# Side-chain changes in a minibinder against a DUF7489 domain-containing protein

The target was a DUF7489 domain-containing protein from Actinomycetes.

Target sequence: MVKSRKVQEEDAWDGVVADKTRRSTDGSGLYHYVEVRLSGGGTGRFRVDKALWETLSVGDRLVKEAGAAAPARA

Starting binder sequence: DRQDEENPALIAFLISILSKIDGNFVVELSVARASIEISNRKSGKRYVIPYDTDDAAERLGVVVAGLVKQDLELGEKFIAVLKQQ

The predicted pose of the binder on its target:
Amino acid sequence: MVKSRKVQEEDAWDGVVADKTRRSTDGSGLYHYVEVRLSGGGTGRFRVDKALWETLSVGDRLVKEAGAAAPARA
Amino acid sequence: DRQDEENPALIAFLISILSKIDGNFVVELSVARASIEISNRKSGKRYVIPYDTDDAAERLGVVVAGLVKQDLELGEKFIAVLKQQ
Repeated sequence: MVKSRKVQEEDAWDGVVADKTRRSTDGSGLYHYVEVRLSGGGTGRFRVDKALWETLSVGDRLVKEAGAAAPARA
Repeated sequence: DRQDEENPALIAFLISILSKIDGNFVVELSVARASIEISNRKSGKRYVIPYDTDDAAERLGVVVAGLVKQDLELGEKFIAVLKQQ
């Protein structure tokens, strides 16, 4: 899955964290992702900032409300 | 399975070594799979090292050593320069 999934302000979704990943490439910074099993079905992979990523655990509920800059742990 | 603060330093260290071989390496850590994946975007080669096993450090060392060995050119060039003094 080719992913450059910056969460957009207008996006709305919710789900359960299925995985947390950290990824680095040559010349790039360290990026943080969450894989979310969405309540509407399917799985999304979203880039989040380090601070949020560090608070999450596999199994946590994560909610993105329309108009919010980032998702939040419910 | 605990995320710790030393993992970002490990990933950065691995990339610093691997980038001297080839700029196409990617290092990714997964919490749910408890693994570090080293992959090359150009060749498609992929190595997966579970980090929650007793032999994780040994397995990682073997993978990294094998990759570094493939580029002895850099080491030999450095030694050759030193010998010409």

Every structure and every effect on binding described here was predicted by computer, and none was measured.

## D1S

The first candidate replaced the binder's N-terminal aspartate with serine. In the starting design, which served as the first reference, D1 lay in a loop and had no steady contact with the target.

In the prediction, D1S seemed not to matter for binding. The serine found no lasting partner either, so the position was probably too far from the target for its charge to count. The change was not kept.

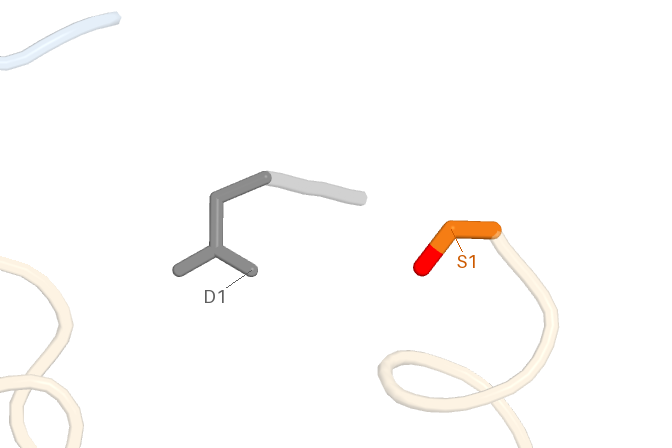
D1S with the old binder laid onto the new pose, the old side chain in gray and the new in orange; target residues, blue in close-ups, are too distant to be drawn here. Dashes in these pictures mark polar contacts in a single prediction; a bond that most other predictions lack is treated as absent in the text.

## E28A

E28, on the binder's first strand, was changed to alanine. The glutamate had hydrogen-bonded to target T21, rested against T21 and R23, and formed a salt bridge with target R45.

With E28A, predicted binding went down sharply. The binder could no longer be placed on the target with confidence. Alanine has neither the reach nor the charge of glutamate, and the loss of both was the likely cause. The reference kept E28.

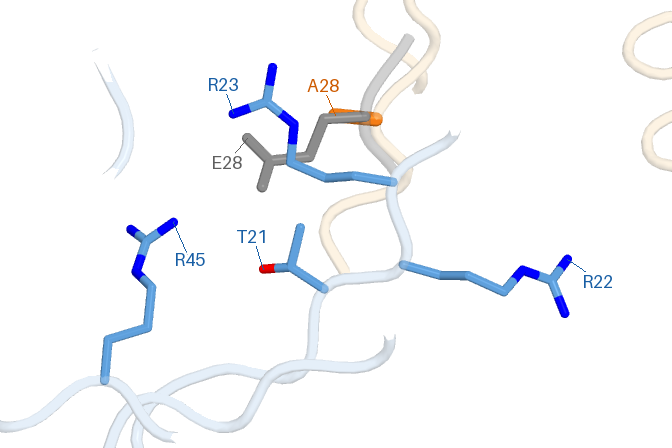
E28A with target residues T21, R22, R23 and R45.

## E28M/R41M

This candidate put methionine at two binder positions. E28 had engaged target T21, R23 and R45, while the loop residue R41 had leaned on target T25.

The E28M/R41M complex was predicted to hold together far less tightly than that of the reference, and no reliable arrangement emerged. Methionine is long but has no carboxylate to offer an arginine. That may explain the loss, although a contribution from R41M could not be excluded. Both changes were dropped.

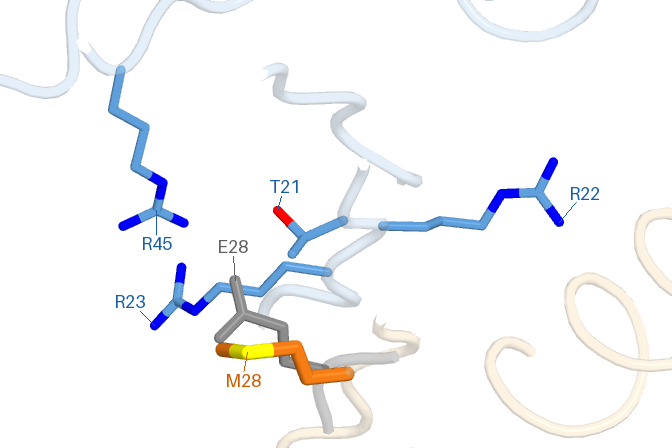
E28M with target residues T21, R22, R23 and R45.

## E28Q/A32N

Binder E28, the partner of target R45, became glutamine, and A32 became asparagine. A32 sat in the loop after the first strand, touching target D19 and hydrogen-bonding to it through the backbone.

With E28Q/A32N introduced, the computed affinity fell steeply, and the binder's position was uncertain. Glutamine nearly matches glutamate in shape but is neutral, which again suggested a need for the charge. The larger residue at position 32 could also have interfered, and neither change was retained.

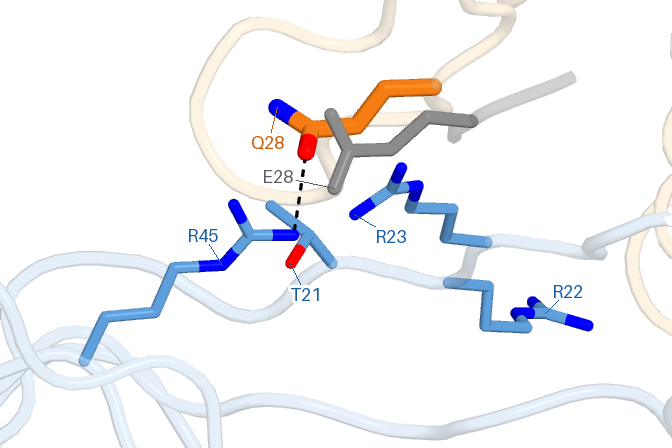
E28Q with target residues T21, R22, R23 and R45.

## S30T

S30, on the binder's first strand, had formed a hydrogen bond with target D19. It was changed to threonine, which adds a methyl group.

The S30T variant's predicted affinity for the target was maintained. T30 lay against target T21 instead of bonding to D19, while binder R33 gained a backbone hydrogen bond to target D19 and a salt bridge with target E35. The gains may have offset the loss. The reference stayed as it was.

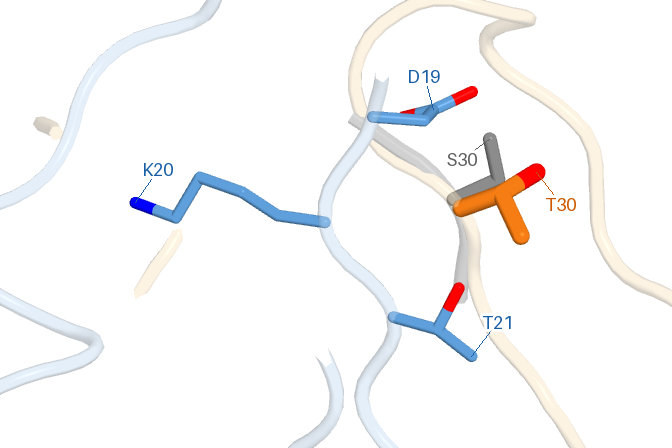
S30T with target residues D19, K20 and T21.

## E28N

Asparagine was placed at binder position 28, where glutamate had reached target T21, R23 and R45.

The E28N variant was predicted to be a weaker binder than the reference and was set aside. Its placement was too uncertain for contacts to be assigned. Asparagine is polar but shorter and uncharged, so polarity alone apparently could not replace the glutamate. Why it cost less than alanine remained unclear.

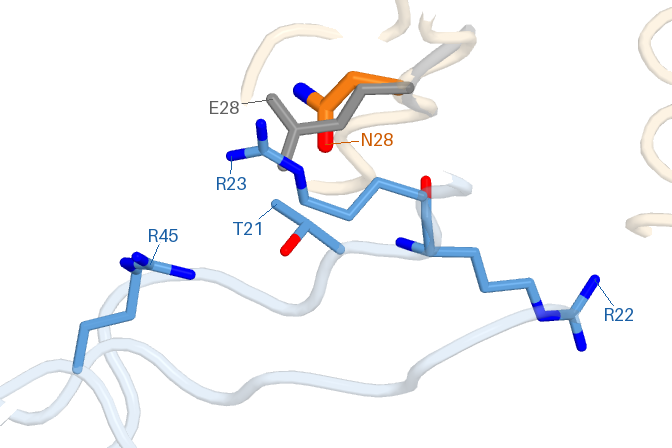
E28N with target residues T21, R22, R23 and R45.

## P8D

P8, in the binder's first helix, was changed to aspartate. The proline had rested against target R22 and L30.

In the prediction, P8D seemed to help binding. D8 formed salt bridges with target R22 and K50, although it also came near the like charge of target E54. Elsewhere, binder L29 gained contact with target R22, and binder I15 lost contact with target T25. Pairing with two basic side chains, which proline cannot do, probably outweighed the repulsion. This candidate became the reference.

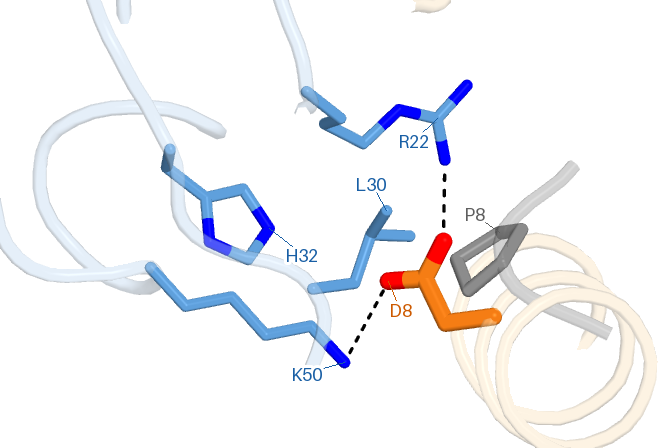
P8D with target residues R22, L30, H32 and K50.

## R33Y

The binder loop residue R33 had formed a salt bridge with target D19. This candidate replaced it with tyrosine.

Predicted binding went down with R33Y. The tyrosine only grazed D19. Binder L29 lost its packing against target R22, while binder D4 gained a salt bridge to R22 and binder D8 met target L30. The aromatic ring may have suited this loop poorly, but the mixed contact changes identified no single cause. R33 was retained.

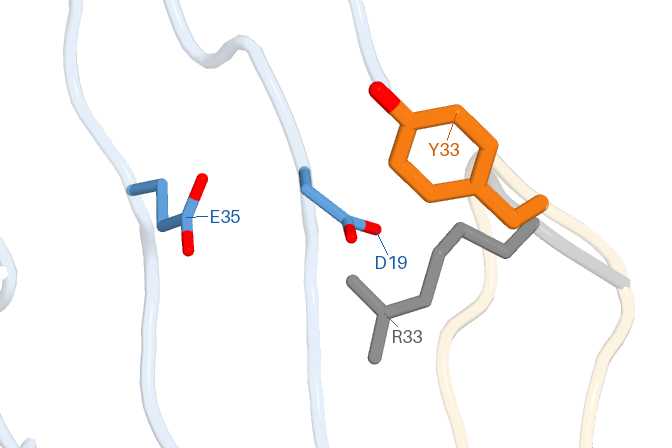
R33Y with target residues D19 and E35.

## V27E/S30L

Two residues of the binder's first strand were changed together, V27 to glutamate and S30 to leucine. V27 had paired backbone to backbone with target S24, and S30 had hydrogen-bonded to target D19.

The V27E/S30L complex was modelled as far less tight than that of the reference, with no dependable binding geometry. Valine favors strand structure more than glutamate does, and leucine lacks serine's hydroxyl. Either change might therefore have disturbed the pairing with the target, and both were discarded.

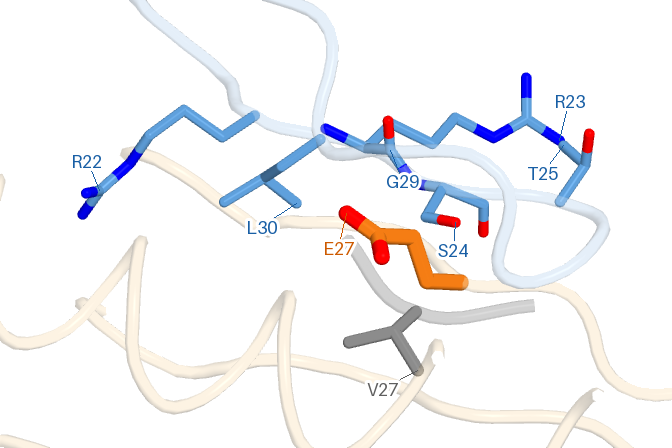
V27E, with the variant laid onto the earlier design's pose, beside target residues R22, R23, S24, T25, G29 and L30.

## I15A

I15, in the binder's first helix, was shortened to alanine. In the reference it had touched target S24 and L30.

With I15A introduced, the predicted affinity rose substantially. A15 lay against target S24, T25 and D26. Earlier in the binder chain, D4 gained a salt bridge with target R22, and N7 and D8 packed against that same arginine. Alanine is small and favors helices, and it plausibly let this helix settle more closely against the target than the branched isoleucine had allowed. The new reference carried P8D/I15A.

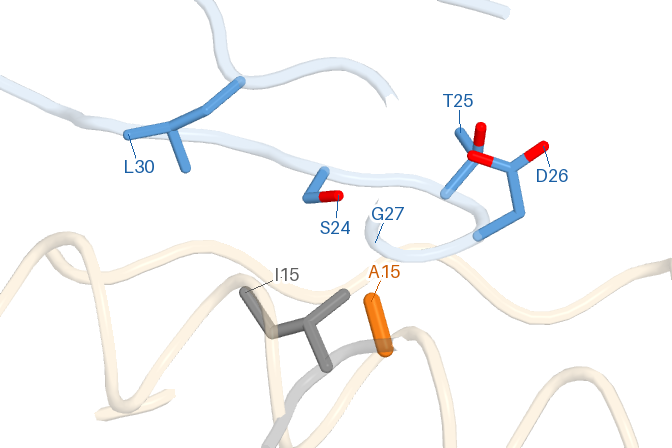
I15A with target residues S24, T25, D26, G27 and L30.

## D8I

Binder D8 was changed to isoleucine. On the target, the aspartate had formed salt bridges with R22 and K50, hydrogen-bonded to H32, touched R22 and L30, and sat near E54.

The D8I variant's computed affinity decreased greatly. The binder shifted, I8 only brushed target R22, and binder D4 and N7 lost their contacts with that arginine. A hydrophobic side chain apparently could not stand in for a carboxylate in this largely basic patch. The reference kept D8.

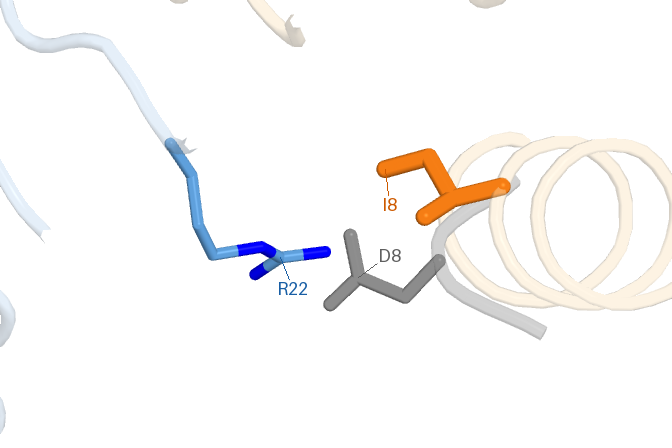
D8I, with the old binder laid onto the new pose, beside target residue R22.

## R33E

This candidate reversed the charge at binder position 33, where arginine had paired with target D19.

The R33E variant was predicted to bind no differently from the reference and was not adopted. E33 made no persistent contact with the target, so the salt bridge appeared dispensable, at least in this reference. Its loss alone was therefore a doubtful explanation for the earlier result with tyrosine.

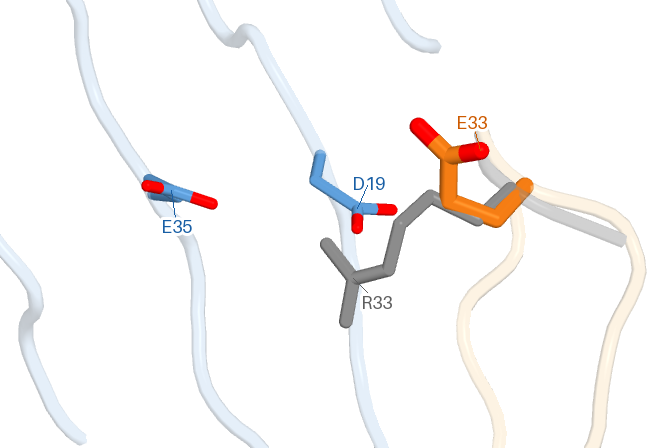
R33E with target residues D19 and E35.

## D8T

Threonine replaced binder D8, the acidic partner of target R22, H32 and K50.

In the prediction, D8T seemed to hurt binding. T8 hydrogen-bonded to target R22 and touched target L30, but the salt bridges were gone, and binder N7 and L29 no longer packed against R22. The hydroxyl probably preserved part of the polar interaction, consistent with a smaller loss than isoleucine had caused. The change was dropped.

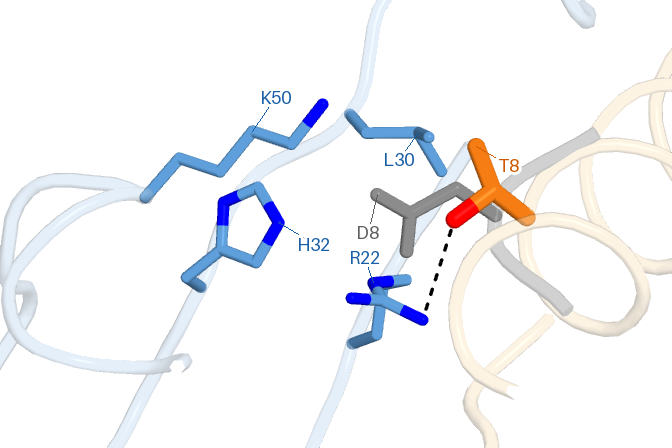
D8T with target residues R22, L30, H32 and K50.

## D8L/S30D

Binder D8 became leucine and S30 became aspartate. D8 had bridged target R22 and K50, and S30 had hydrogen-bonded to target D19.

With D8L/S30D, expected binding went far down, and the complex could not be modelled with confidence. Leucine removed the charge facing the basic patch, while aspartate may have been repelled by target D19. The two effects could not be separated, and the reference was unchanged.

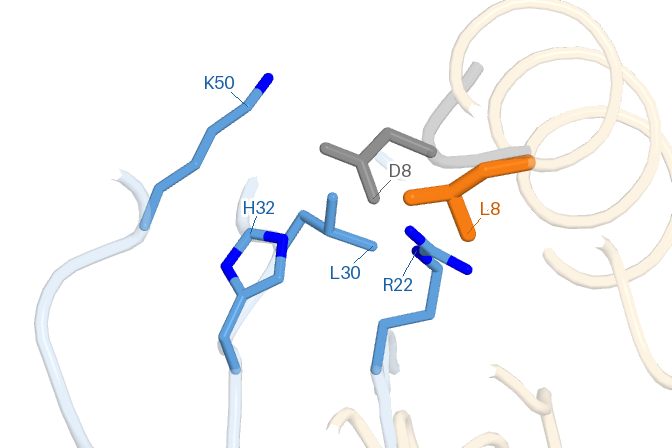
D8L, with the variant laid onto the earlier design's pose, beside target residues R22, L30, H32 and K50.

## F25S

F25, on the binder's first strand, had made only glancing contact with target T25. It was changed to serine.

The F25S complex was predicted to be about as tight as that of the reference. The serine also just skimmed T25, suggesting that the aromatic ring had contributed little to the interface. The change was not carried forward.

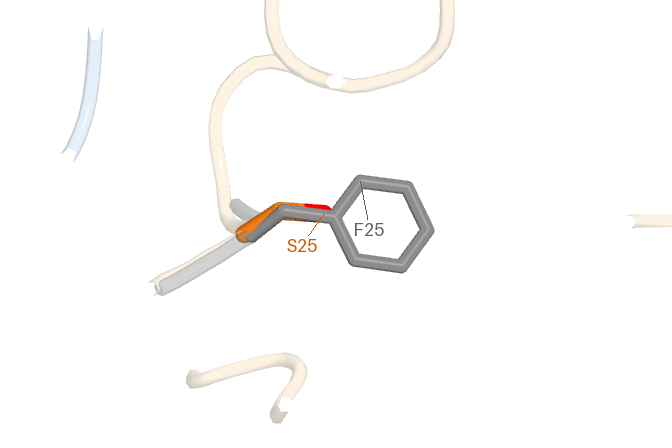
F25S, with no target residue close enough to be drawn.

## A12L

A12, in the binder's first helix, was enlarged to leucine. The alanine had lain just within reach of target S24, G27 and L30.

With A12L introduced, the modelled affinity held steady. L12 rested against target G27, G29 and L30. This glycine-rich stretch seemed to have room for the larger side chain, but perhaps no pocket deep enough to reward it. The reference kept A12.

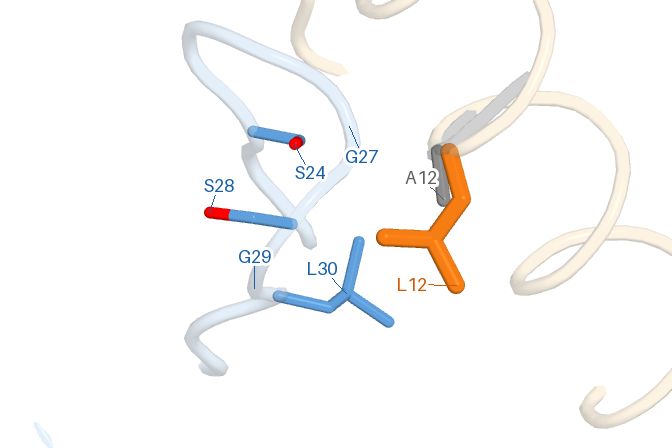
A12L with target residues S24, G27, S28, G29 and L30.

## N7E/I11E

Two glutamates were introduced into the binder's first helix. N7 had touched target R22, and I11 had packed against target R22, R23 and L30.

The N7E/I11E variant's predicted affinity decreased. E7 had no stable target contact. E11 still touched target R22 and L30 and formed a salt bridge with R22, but binder D4 lost its own bridge to that arginine, and binder D8 lost its packing against it. The added acids may have competed for an arginine that already had partners. Neither change was tested alone, and neither was kept.

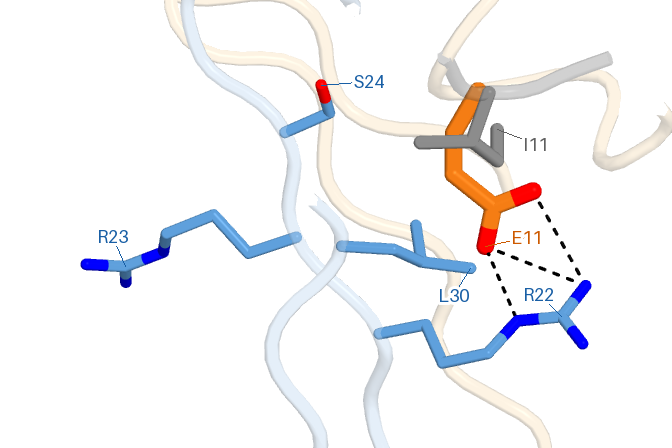
I11E with target residues R22, R23, S24 and L30.

## E28I/A32T

Binder E28 became isoleucine and A32 became threonine. E28 had held target T21, R23 and R45, and A32 had contacted target D19.

The E28I/A32T variant was predicted to be a much weaker binder than the reference and was discarded. I28 still lay against target T21 and R23, but without the hydrogen bond or the salt bridge. T32 kept its backbone bond to target D19, added a side-chain bond to it and touched target V58. Contacts around the binder's first helix also rearranged. Given the other results at position 28, the missing carboxylate was the likeliest cause, although A32T was not tested separately.

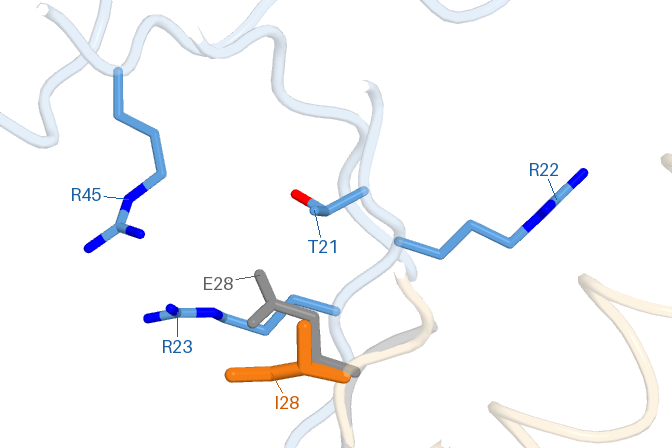
E28I with target residues T21, R22, R23 and R45.

## D8E/L29Q

Binder D8 was lengthened to glutamate, and L29, on the first strand, became glutamine. D8 had engaged target R22, L30, H32 and K50 while lying near E54. L29 had touched target R22 and paired with its backbone.

In the prediction, D8E/L29Q seemed to help binding. E8 kept the salt bridges and the hydrogen bond, added packing against target K50, and was no longer close to target E54. Q29 kept the contacts of leucine and added a side-chain hydrogen bond to target R22. Binder E5 gained a salt bridge with target K50, though near E54, while binder N7 and I11 lost contact with R22. A better-placed charge and a polar partner for the arginine could each have contributed, so the gain was assigned to the pair. Both changes were kept.

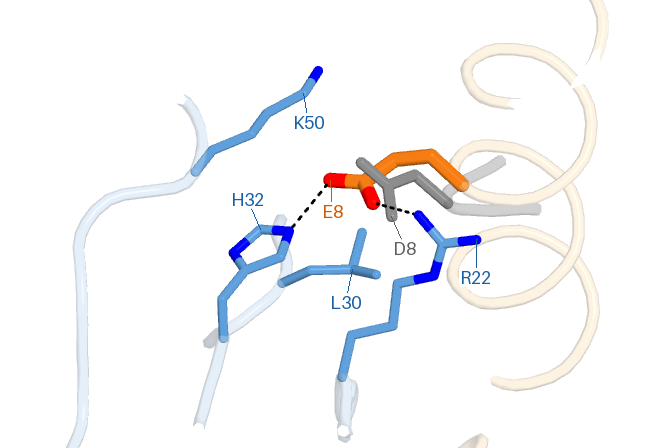
D8E with target residues R22, L30, H32 and K50.

## P8E/I15A/L29Q and the preferences of the target

The best design differed from the start by P8E/I15A/L29Q. It was predicted to bind far better than the starting design, and its interface was modelled with confidence.

Final binder sequence: DRQDEENEALIAFLASILSKIDGNFVVEQSVARASIEISNRKSGKRYVIPYDTDDAAERLGVVVAGLVKQDLELGEKFIAVLKQQ

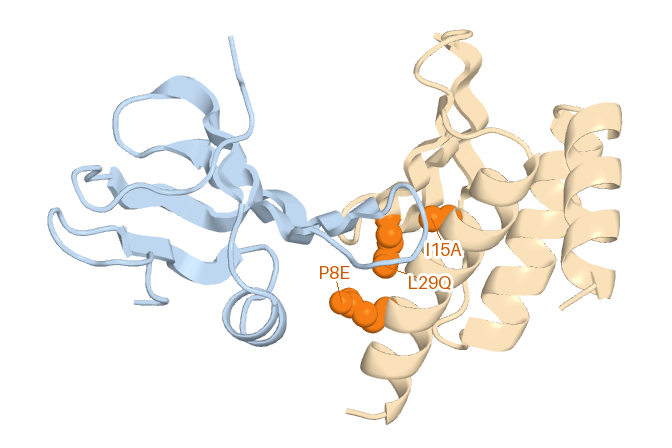
The whole final complex, with the target in pale blue, the binder in pale orange and the side chains changed by P8E/I15A/L29Q as orange spheres.

The predictions favored a binder that paired its backbone with the target's exposed strand, through binder V27, Q29 and V31 against target S24, R22 and K20, and that supplied two well-placed acids. One was glutamate at position 28, facing target T21, R23 and R45; every candidate that replaced it lost predicted affinity. The other was aspartate or glutamate at position 8, facing target R22, H32 and K50, with the best result from glutamate accompanied by glutamine at position 29. At position 15, beside target S24 to D26, the small alanine was strongly preferred to isoleucine.

The predictions argued against neutral or hydrophobic residues at binder positions 8 and 28, tyrosine at position 33, the extra acids of N7E/I11E, and the strand changes V27E/S30L. They were indifferent to D1S, A12L, F25S, S30T and R33E. An added contact or salt bridge was thus no guarantee of better predicted binding, which seemed to depend on where each charge sat and how well the helix fitted against the target.